Nanobody mutants against a Parcubacteria mRNA interferase

A tyrosine on a strand near the target's N-terminus lay among the strands and loops that formed the binding site. The target was an mRNA interferase from the Parcubacteria group, possibly one domain of it, and the binder was a 122-residue nanobody. All complexes were modelled, so both the structures and the binding outcomes were predictions, not measurements.

Target sequence: MYIPDQGDIIYFNFSPSVGREQKGVRPAMVISRDIFNQSSGLAVVCPITSKQKNYPFEVLVEADQIYGFALIDQARAIDYNAREFKFISRAGAALIEEIKAKFISIVS

Starting nanobody: DVQLVESGGGSVQAGGSLRLSCAASGRTDFVGVMAWFRQAPGKEREFVVAIDRVFDTTSYADSVKGRFTISVDNAKDTVYLQMNSLKPEDTAVYYCAADLSFSRDPKDYAYWGLGTQVTVSS

Predicted complex (target, then binder):
């Protein structure tokens, strides 16, 4: 059984959606730790976009098949048991530390 | 980066069929969405169809449902658009596009081909 872990990059199928929620596959980086994810059934993820916003809370992601910008300020919790997703790649340690630092700066 | 090359355009009489191809190169292991848009003279570029290469799910514009079929050959990094029961209203330049996520808005796609002309005469 796959449990999302901090630093995983996943494609996440947001369908079915409610109201005007976006649909379909969206790449995202998992920022919450596996022990939290396992115990809660949730994962906190940051969406990855192809377009740079030139914004202090974005992080360049370059991992295998993915080149884009993680939007740290748009973190959201997802129920990874109730939604279809697929593991794509893992971020390197330096990228994980950069994301953690930027997320902490938002809340400290 | 990703480069997209369309082929298969041409002229056909109404009721006929054409098959378009869009070959991706560069980052040949690109994961995400490939889409077709079209632009008729004097009109804005409009969404035709997209396929998510990860989950193999598709979304069609209502105007082409039942007539157009998208498919993908992941080994060749190529998507195909089978266009059946063509109508004069389908006349347009057809563009291949690619991005990390799905959208019907052409402004949300990072990569584009140069387009291939499809002409349907009555």
């Amino acid at each position: 059984m796959y449990i999302p872990d901090q630093g995983d990059i996943i494609y996440f199928n947001f369908s079915p959606s409610v109201g005007r929620e976006q649909k379909g596959v969206r790449p995202a980086m998992v920022i919450s730790r596996d022990i939290f994810n396992q115990s809660s059934g949730l994962a906190v993820v940051c969406p990855i976009t192809s377009k740079q916003k030139n914004y202090p809370f974005e992080v360049l992601v370059e991992a295998d098949q993915i080149y884009g910008f993680a939007l740290i300020d748009q973190a959201r919790a997802i129920d990874y048991n109730a939604r279809e997703f697929k593991f794509i790649s893992r971020a390197g340690a330096a990228l994980i530390e950069e994301i953690k630092a930027k997320f902490i700066s938002i809340v400290s | 980066d990703v480069q997209l090359v369309e082929s298969g355009g041409g002229s056909v009489q109404a009721g006929g069929s054409l098959r378009l191809s869009c070959a991706a190169s560069g980052r040949t292991d690109f994961v995400g969405v490939m889409a077709w848009f079209r632009q008729a003279p004097g009109k804005e570029r409009e969404f035709v169809v997209a396929i998510d290469r990860v989950f193999d799910t598709t979304s069609y514009a209502d105007s082409v449902k039942g007539r157009f079929t998208i498919s993908v050959d992941n080994a060749k990094d190529t998507v195909y658009l089978q266009m059946n029961s063509l109508k004069p209203e389908d006349t347009a330049v057809y563009y291949c596009a690619a991005d990390l996520s799905f959208s019907r808005d052409p402004k949300d796609y990072a990569y584009w081909g140069l387009g291939t002309q499809v002409t349907v005469s009555s």

Residues were numbered sequentially along each chain, not by an antibody scheme. In the starting model that tyrosine, target Tyr11, met Val54 and Phe55 of the binder's CDR2 and the backbone of Leu100 in CDR3. In CDR1, Arg27 lay against target Tyr67 and Asp29 against target Gln65, while Asp99 in CDR3 hydrogen-bonded to target Ser50. Each mutant was made from, and compared with, the best design so far, called the template.

1. Gly32→Leu, in CDR1, was expected to bind about as well as the starting design. Glycine had only grazed target Tyr11, whereas leucine packed against both Tyr11 and Pro27. Binder Asp52 also came against Tyr11 and binder Phe102 formed a main-chain hydrogen bond with target Val25, but Arg27 left target Tyr67. The added nonpolar contact brought no net gain, and the template was unchanged.

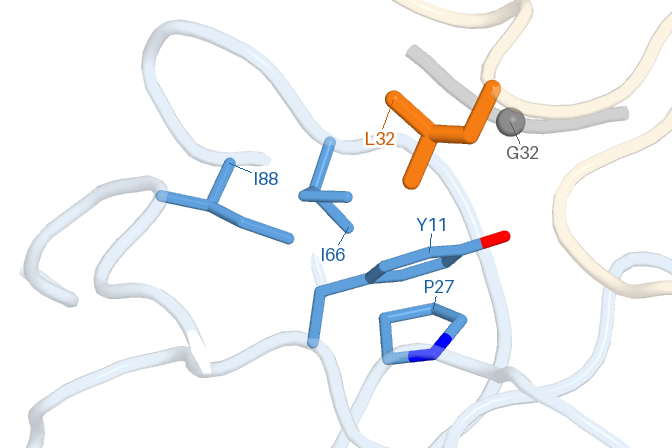
Gly32→Leu with target Tyr11, Pro27, Ile66 and Ile88, showing the old side chain in gray, the new one in orange and target residues in blue. Only one of the repeated predictions is pictured each time, with dashes for its possible hydrogen bonds; some don't hold up in repeat predictions, and the text doesn't count them.

2. Gly32→Pro gave what was expected to be a stronger binder. Proline rested on target Tyr11, and again the binder gained the Phe102 bond to target Val25 and lost the Arg27 contact with target Tyr67. Leucine had made these same changes without benefit, so the advantage probably came from proline's compact ring restraining a backbone that glycine left flexible. This mutant became the template.

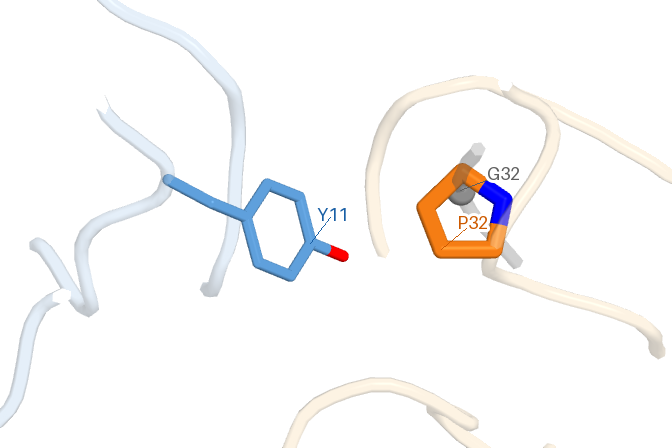
Gly32→Pro beside target Tyr11.

3. With Ser101→Glu in CDR3, the nanobody was expected to be a weaker binder. Serine had packed against target Arg26 and hydrogen-bonded to it. Glutamate formed no salt bridge with that arginine and lay against target Pro27 instead, while binder Lys107 gained a backbone hydrogen bond to target Lys51. The longer, charged side chain apparently fitted this spot poorly, and serine was kept.

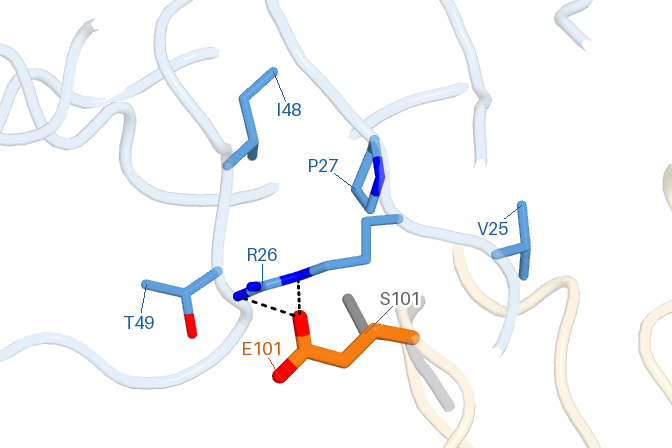
Ser101→Glu with target Val25, Arg26, Pro27, Ile48 and Thr49.

4. Thr28→Pro, in CDR1, was expected to make the binder stronger. Threonine had just brushed target Gln65, while proline packed on the aromatic ring of target Tyr67. The neighbouring binder residue, Asp29, gained a main-chain hydrogen bond with Gln65, although Phe102 lost its bond to target Val25. Proline may have held CDR1 in a shape suited to this edge of the site. The template now carried Pro28 and Pro32.

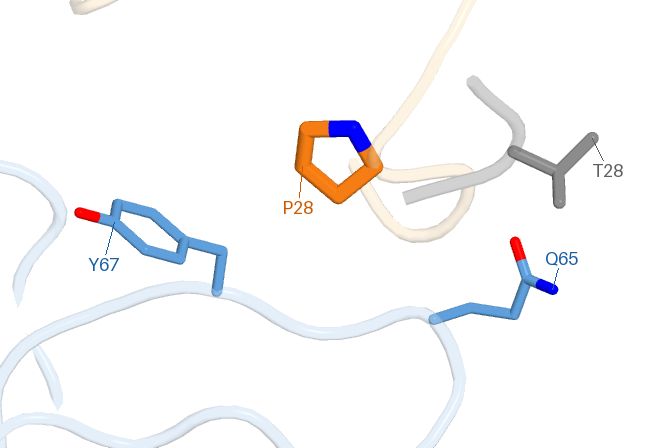
Thr28→Pro near target Gln65 and Tyr67, with the old binder laid onto the new pose.

5. Asp52→Val, in CDR2, was expected to be a far weaker binder. In the template, aspartate lay against target Tyr11 and hydrogen-bonded to it. The mutant could not be placed reliably on the target, so its contacts were unknown. Valine has no side-chain hydrogen-bond acceptor, which offered a plausible explanation. Aspartate stayed.

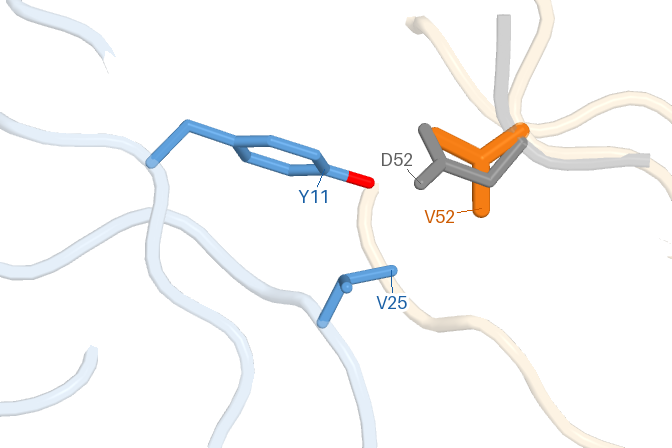
Asp52→Val near target Tyr11 and Val25, with the mutant laid onto the earlier design's pose.

6. Pro28→Val led to a weaker expected binder. Where proline had packed on target Tyr67, valine found no lasting partner. Binder Asp29 and Phe30 lost their main-chain bonds to target Gln65, and Phe30 moved from target Tyr11 to Tyr67. New contacts of Phe55 with target Lys86 and Phe102 with target Val25 did not compensate. A nonpolar side chain alone seemed unable to hold the loop as proline did, and the mutation was dropped.

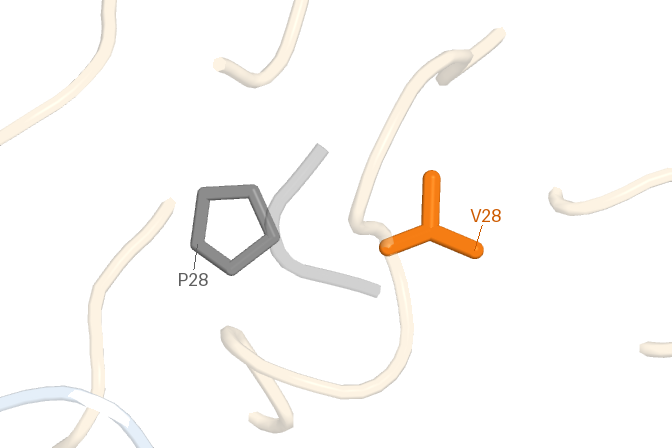
Pro28→Val, with the old binder laid onto the new pose and no target residue close enough to draw.

7. For Asp52→Gln, the expectation was a much weaker binder. Glutamine only skimmed target Tyr11 and Val25, without aspartate's hydrogen bond to the tyrosine. Binder Ser101 gained a hydrogen bond to target Arg26, but Asp29 and Phe30 both lost their main-chain bonds to target Gln65. Polarity alone was apparently insufficient at position 52, and the template stood.

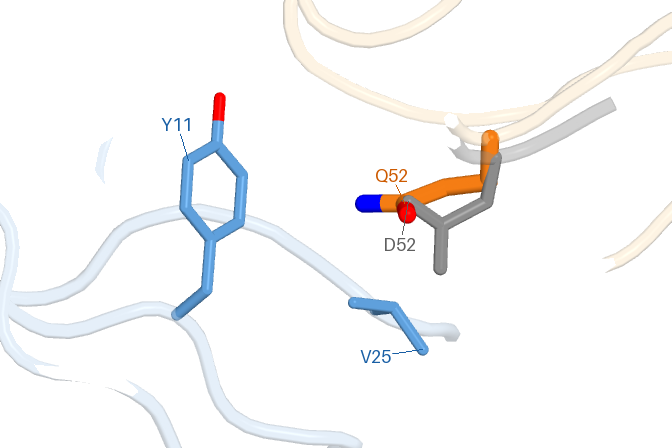
Asp52→Gln with target Tyr11 and Val25.

8. Tyr109→Lys, in CDR3, was expected to weaken the binder greatly. Tyrosine had made a backbone hydrogen bond to target Lys51, which the new lysine hardly reached. Binder Asp108 picked up a backbone hydrogen bond to target Ser50 and a salt bridge with target Lys53, and Phe102 packed on target Val25, yet these did not offset the loss. The aromatic ring may have supported the loop's shape, or the added positive charge may have been unwelcome near the target's lysines. Tyrosine was retained.

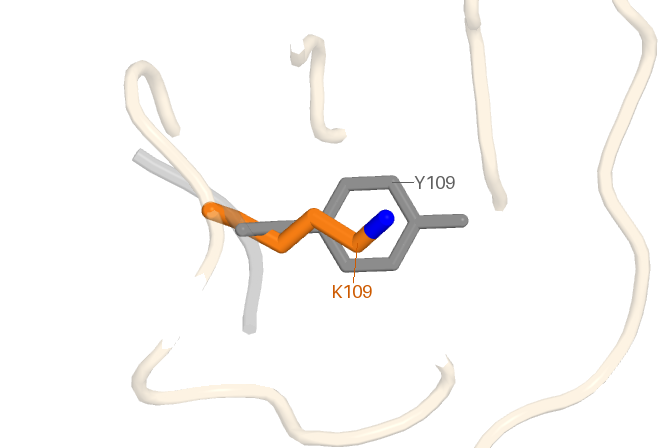
Asp52's fellow binder position 109 in the Tyr109→Lys mutant, with no target residue close enough to draw.

9. Asp52→Asn was expected to yield a far weaker binder. Asparagine lost the hydrogen bond and packing with target Tyr11 and only grazed target Val25. Binder Val54 and Phe55 gained contacts with target Lys86, and Ser101 with target Arg26, but Pro28, Asp29 and Phe30 each lost a contact. Asparagine is nearly the same shape as aspartate, so together with valine and glutamine it suggested that the carboxylate itself mattered. The mutation was not kept.

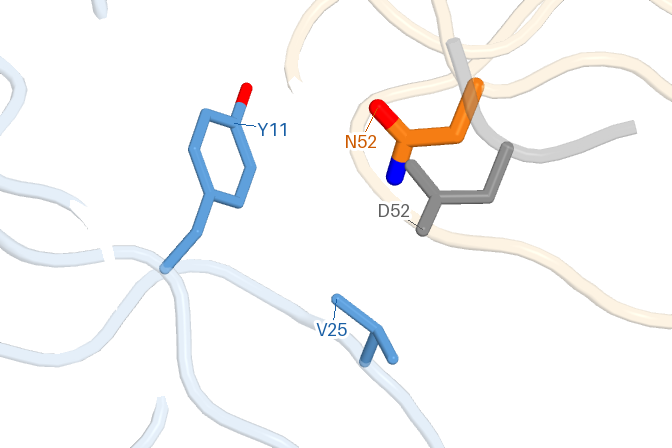
Asp52→Asn with target Tyr11 and Val25.

10. Asp99→Thr, in CDR3, produced a design expected to be a much weaker binder. Aspartate had hydrogen-bonded to target Ser50, whereas the mutant had no dependable bound arrangement from which to read contacts. Threonine, neutral and branched close to the backbone, presumably could not stand in for the carboxylate. Asp99 remained.

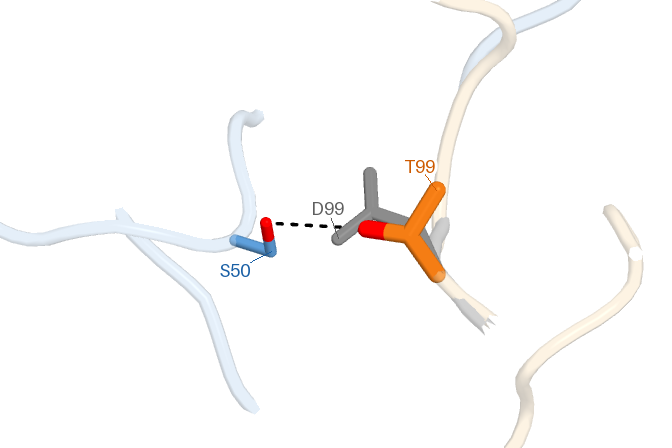
Asp99→Thr beside target Ser50.

11. Pro28→Ala was expected to be a weaker binder than the template. Alanine gave up the packing on target Tyr67 and merely brushed target Gln65, and binder Asp29 lost its main-chain bond to Gln65. Threonine, valine and alanine had all fallen short of proline, consistent with a benefit from its ring and restricted backbone. Proline stayed.

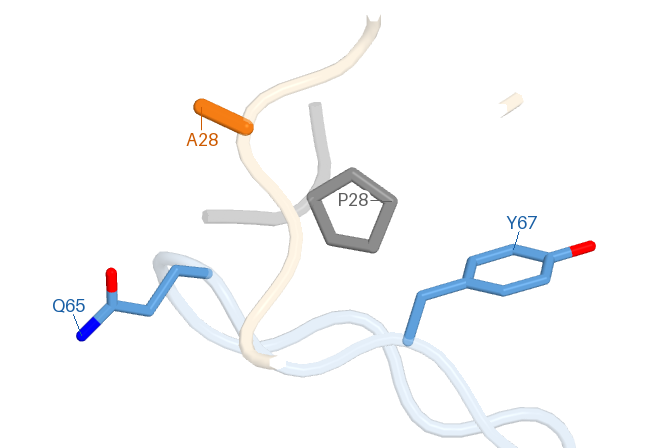
Pro28→Ala with target Gln65 and Tyr67.

12. Ser101→Thr left the expected binding essentially unchanged. Threonine packed against target Arg26 just as serine did in this template, and nothing shifted elsewhere. Taken with the glutamate mutant, this suggested that the position suited a small hydroxyl-bearing residue, with room for an extra methyl group. The template kept serine.

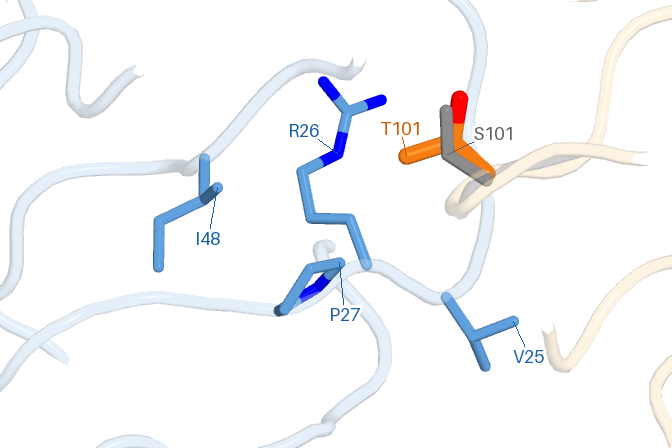
Ser101→Thr with target Val25, Arg26, Pro27 and Ile48.

13. Asp29→Ile, in CDR1, was expected to be a stronger binder. Aspartate had packed on target Gln65 and bonded to its main chain, while isoleucine only lightly touched Gln65 and Tyr67. Binder Pro28 shifted from Tyr67 to Gln65, and Phe55 gained packing on target Lys86. The isoleucine's own contacts did not explain the gain, which may have come from removing a negative charge. Ile29 joined the two prolines in the template.

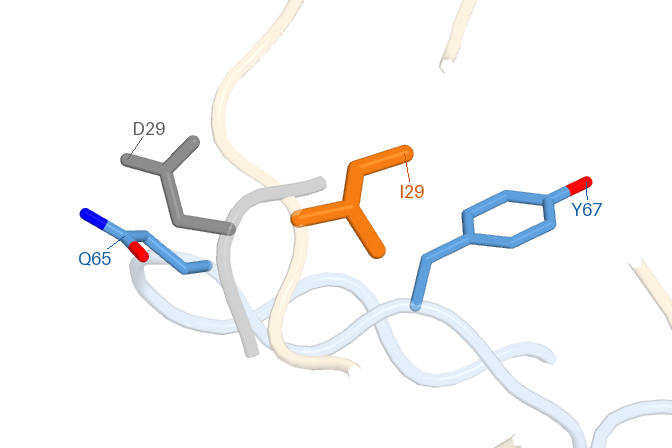
Asp29→Ile with target Gln65 and Tyr67.

14. The CDR3 mutant Leu100→Ile was expected to be a weaker binder. Both side chains packed against target Pro27, Ile48, Thr49 and Ser50, and binder Phe102 even gained a main-chain bond with target Val25. The contacts thus gave no clear reason, though branching nearer the backbone may have made isoleucine a poorer fit. Leucine was retained.

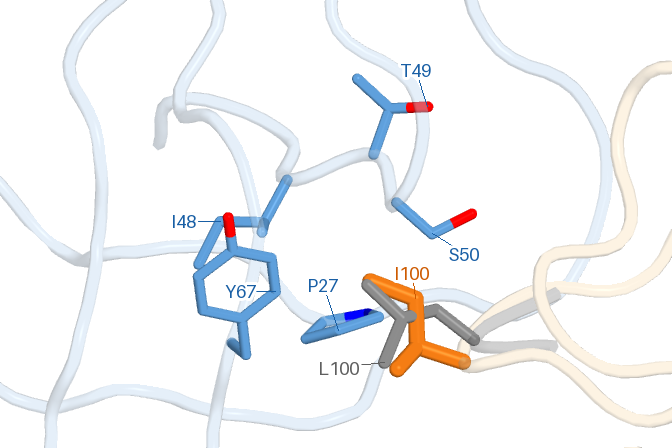
Leu100→Ile with target Pro27, Ile48, Thr49, Ser50 and Tyr67.

15. Tyr109→Lys, made this time in the Ile29 template, was expected to be a far weaker binder. The backbone hydrogen bond to target Lys51 again gave way to a glancing contact. Binder Phe102 gained its bond to target Val25, but Pro28 left target Gln65 and Phe55 left target Lys86. The same result in both backgrounds pointed to a cost of the mutation itself, and it was discarded.

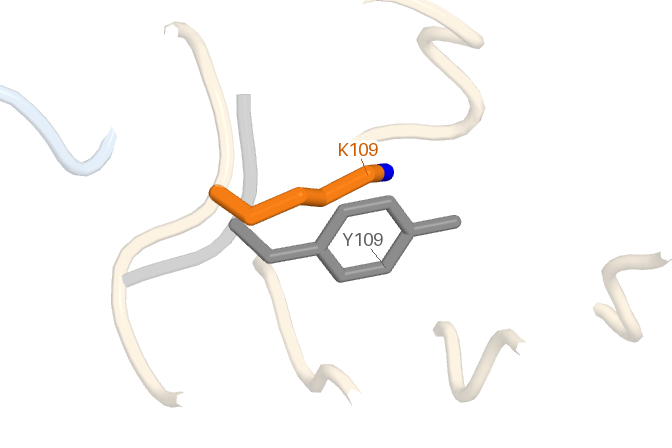
Tyr109→Lys, with no target residue near enough to be shown.

16. Ile29→Gln was expected to be neither a stronger nor a weaker binder. Glutamine restored the main-chain bond with target Gln65 that isoleucine lacked. Binder Pro28 moved from Gln65 to target Ile66 and Tyr67, and Leu100 lost contact with target Ile48. Since a polar and a nonpolar residue served equally, the earlier gain more likely reflected losing aspartate than adding hydrophobic surface. Isoleucine stayed.

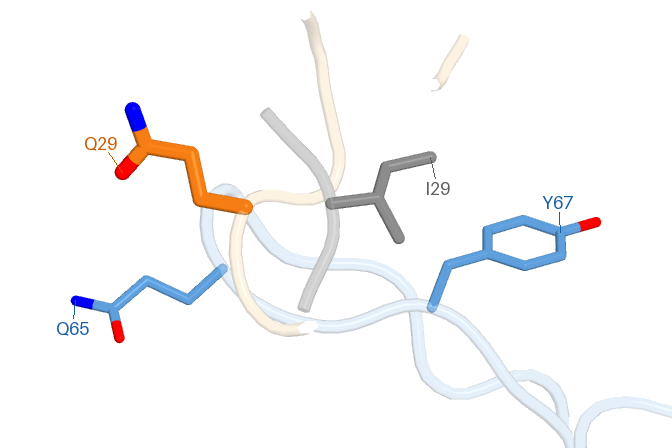
Ile29→Gln with target Gln65 and Tyr67.

17. Lys107→Glu, in CDR3, made no appreciable difference to the expected binding. Both residues only grazed target Lys51, so reversing the charge created no salt bridge. Elsewhere, binder Pro28 lost its packing on target Gln65. Position 107 seemed too peripheral for its charge to matter, and the template was left alone.

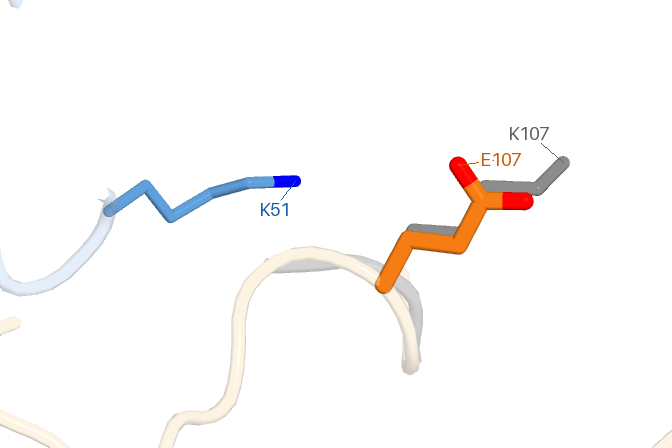
Lys107→Glu beside target Lys51.

18. With Val54→Ile in CDR2, the mutant was expected to be an equally strong binder. Isoleucine packed on target Tyr11 and Lys86, as valine had, with no changes elsewhere. The extra carbon was apparently accommodated without adding anything useful. Valine was kept.

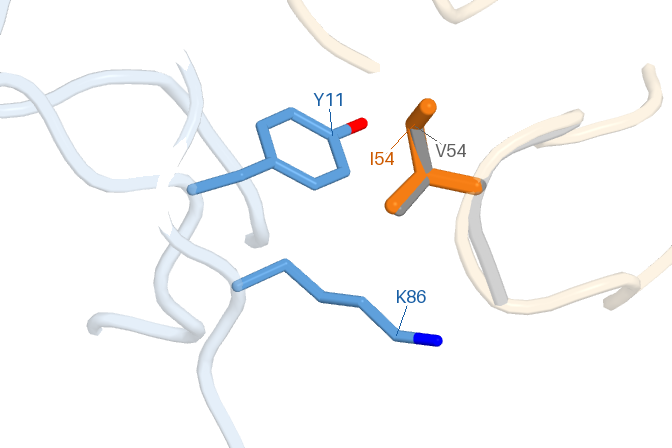
Val54→Ile with target Tyr11 and Lys86.

The best design overall came from mutant 13 and carried Thr28→Pro, Asp29→Ile and Gly32→Pro, all in CDR1. It was expected to be a far stronger binder than the starting nanobody, and its interface was modelled with confidence.

Final nanobody: DVQLVESGGGSVQAGGSLRLSCAASGRPIFVPVMAWFRQAPGKEREFVVAIDRVFDTTSYADSVKGRFTISVDNAKDTVYLQMNSLKPEDTAVYYCAADLSFSRDPKDYAYWGLGTQVTVSS

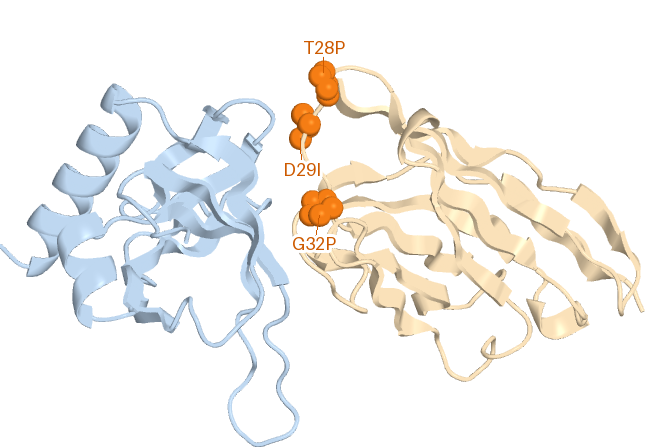
The whole final complex, with the target in pale blue, the binder in pale orange and side chains that differ from the start as orange spheres.

The predictions favored a binder that surrounded target Tyr11 with nonpolar side chains (Phe30, Pro32, Val54 and Phe55) and offered it a hydrogen bond from Asp52. Binder Phe30 also covered target Gln65, Ile66 and Ile88 and bonded to the Gln65 main chain, while Phe55 reached target Val25, Glu84, Phe85 and Lys86. Neither phenylalanine was mutated, so their importance was inferred from contacts alone. In CDR1, the models preferred proline at 28 and 32 and an uncharged residue, isoleucine or glutamine, at 29. In CDR2, valine and isoleucine served equally at 54.

In CDR3, the predictions favored aspartate at 99 for target Ser50, leucine at 100 against target Pro27 and Ile48 to Ser50, serine or threonine at 101 beside target Arg26, and tyrosine at 109 for the backbone bond to target Lys51. The changes most to avoid were the neutral replacements tried for Asp52 and Asp99, and lysine at 109. Glutamate at 101, isoleucine at 100, and valine or alanine at 28 carried smaller predicted costs. Placing a glutamate near a basic target residue brought no predicted gain at either position where it was tried.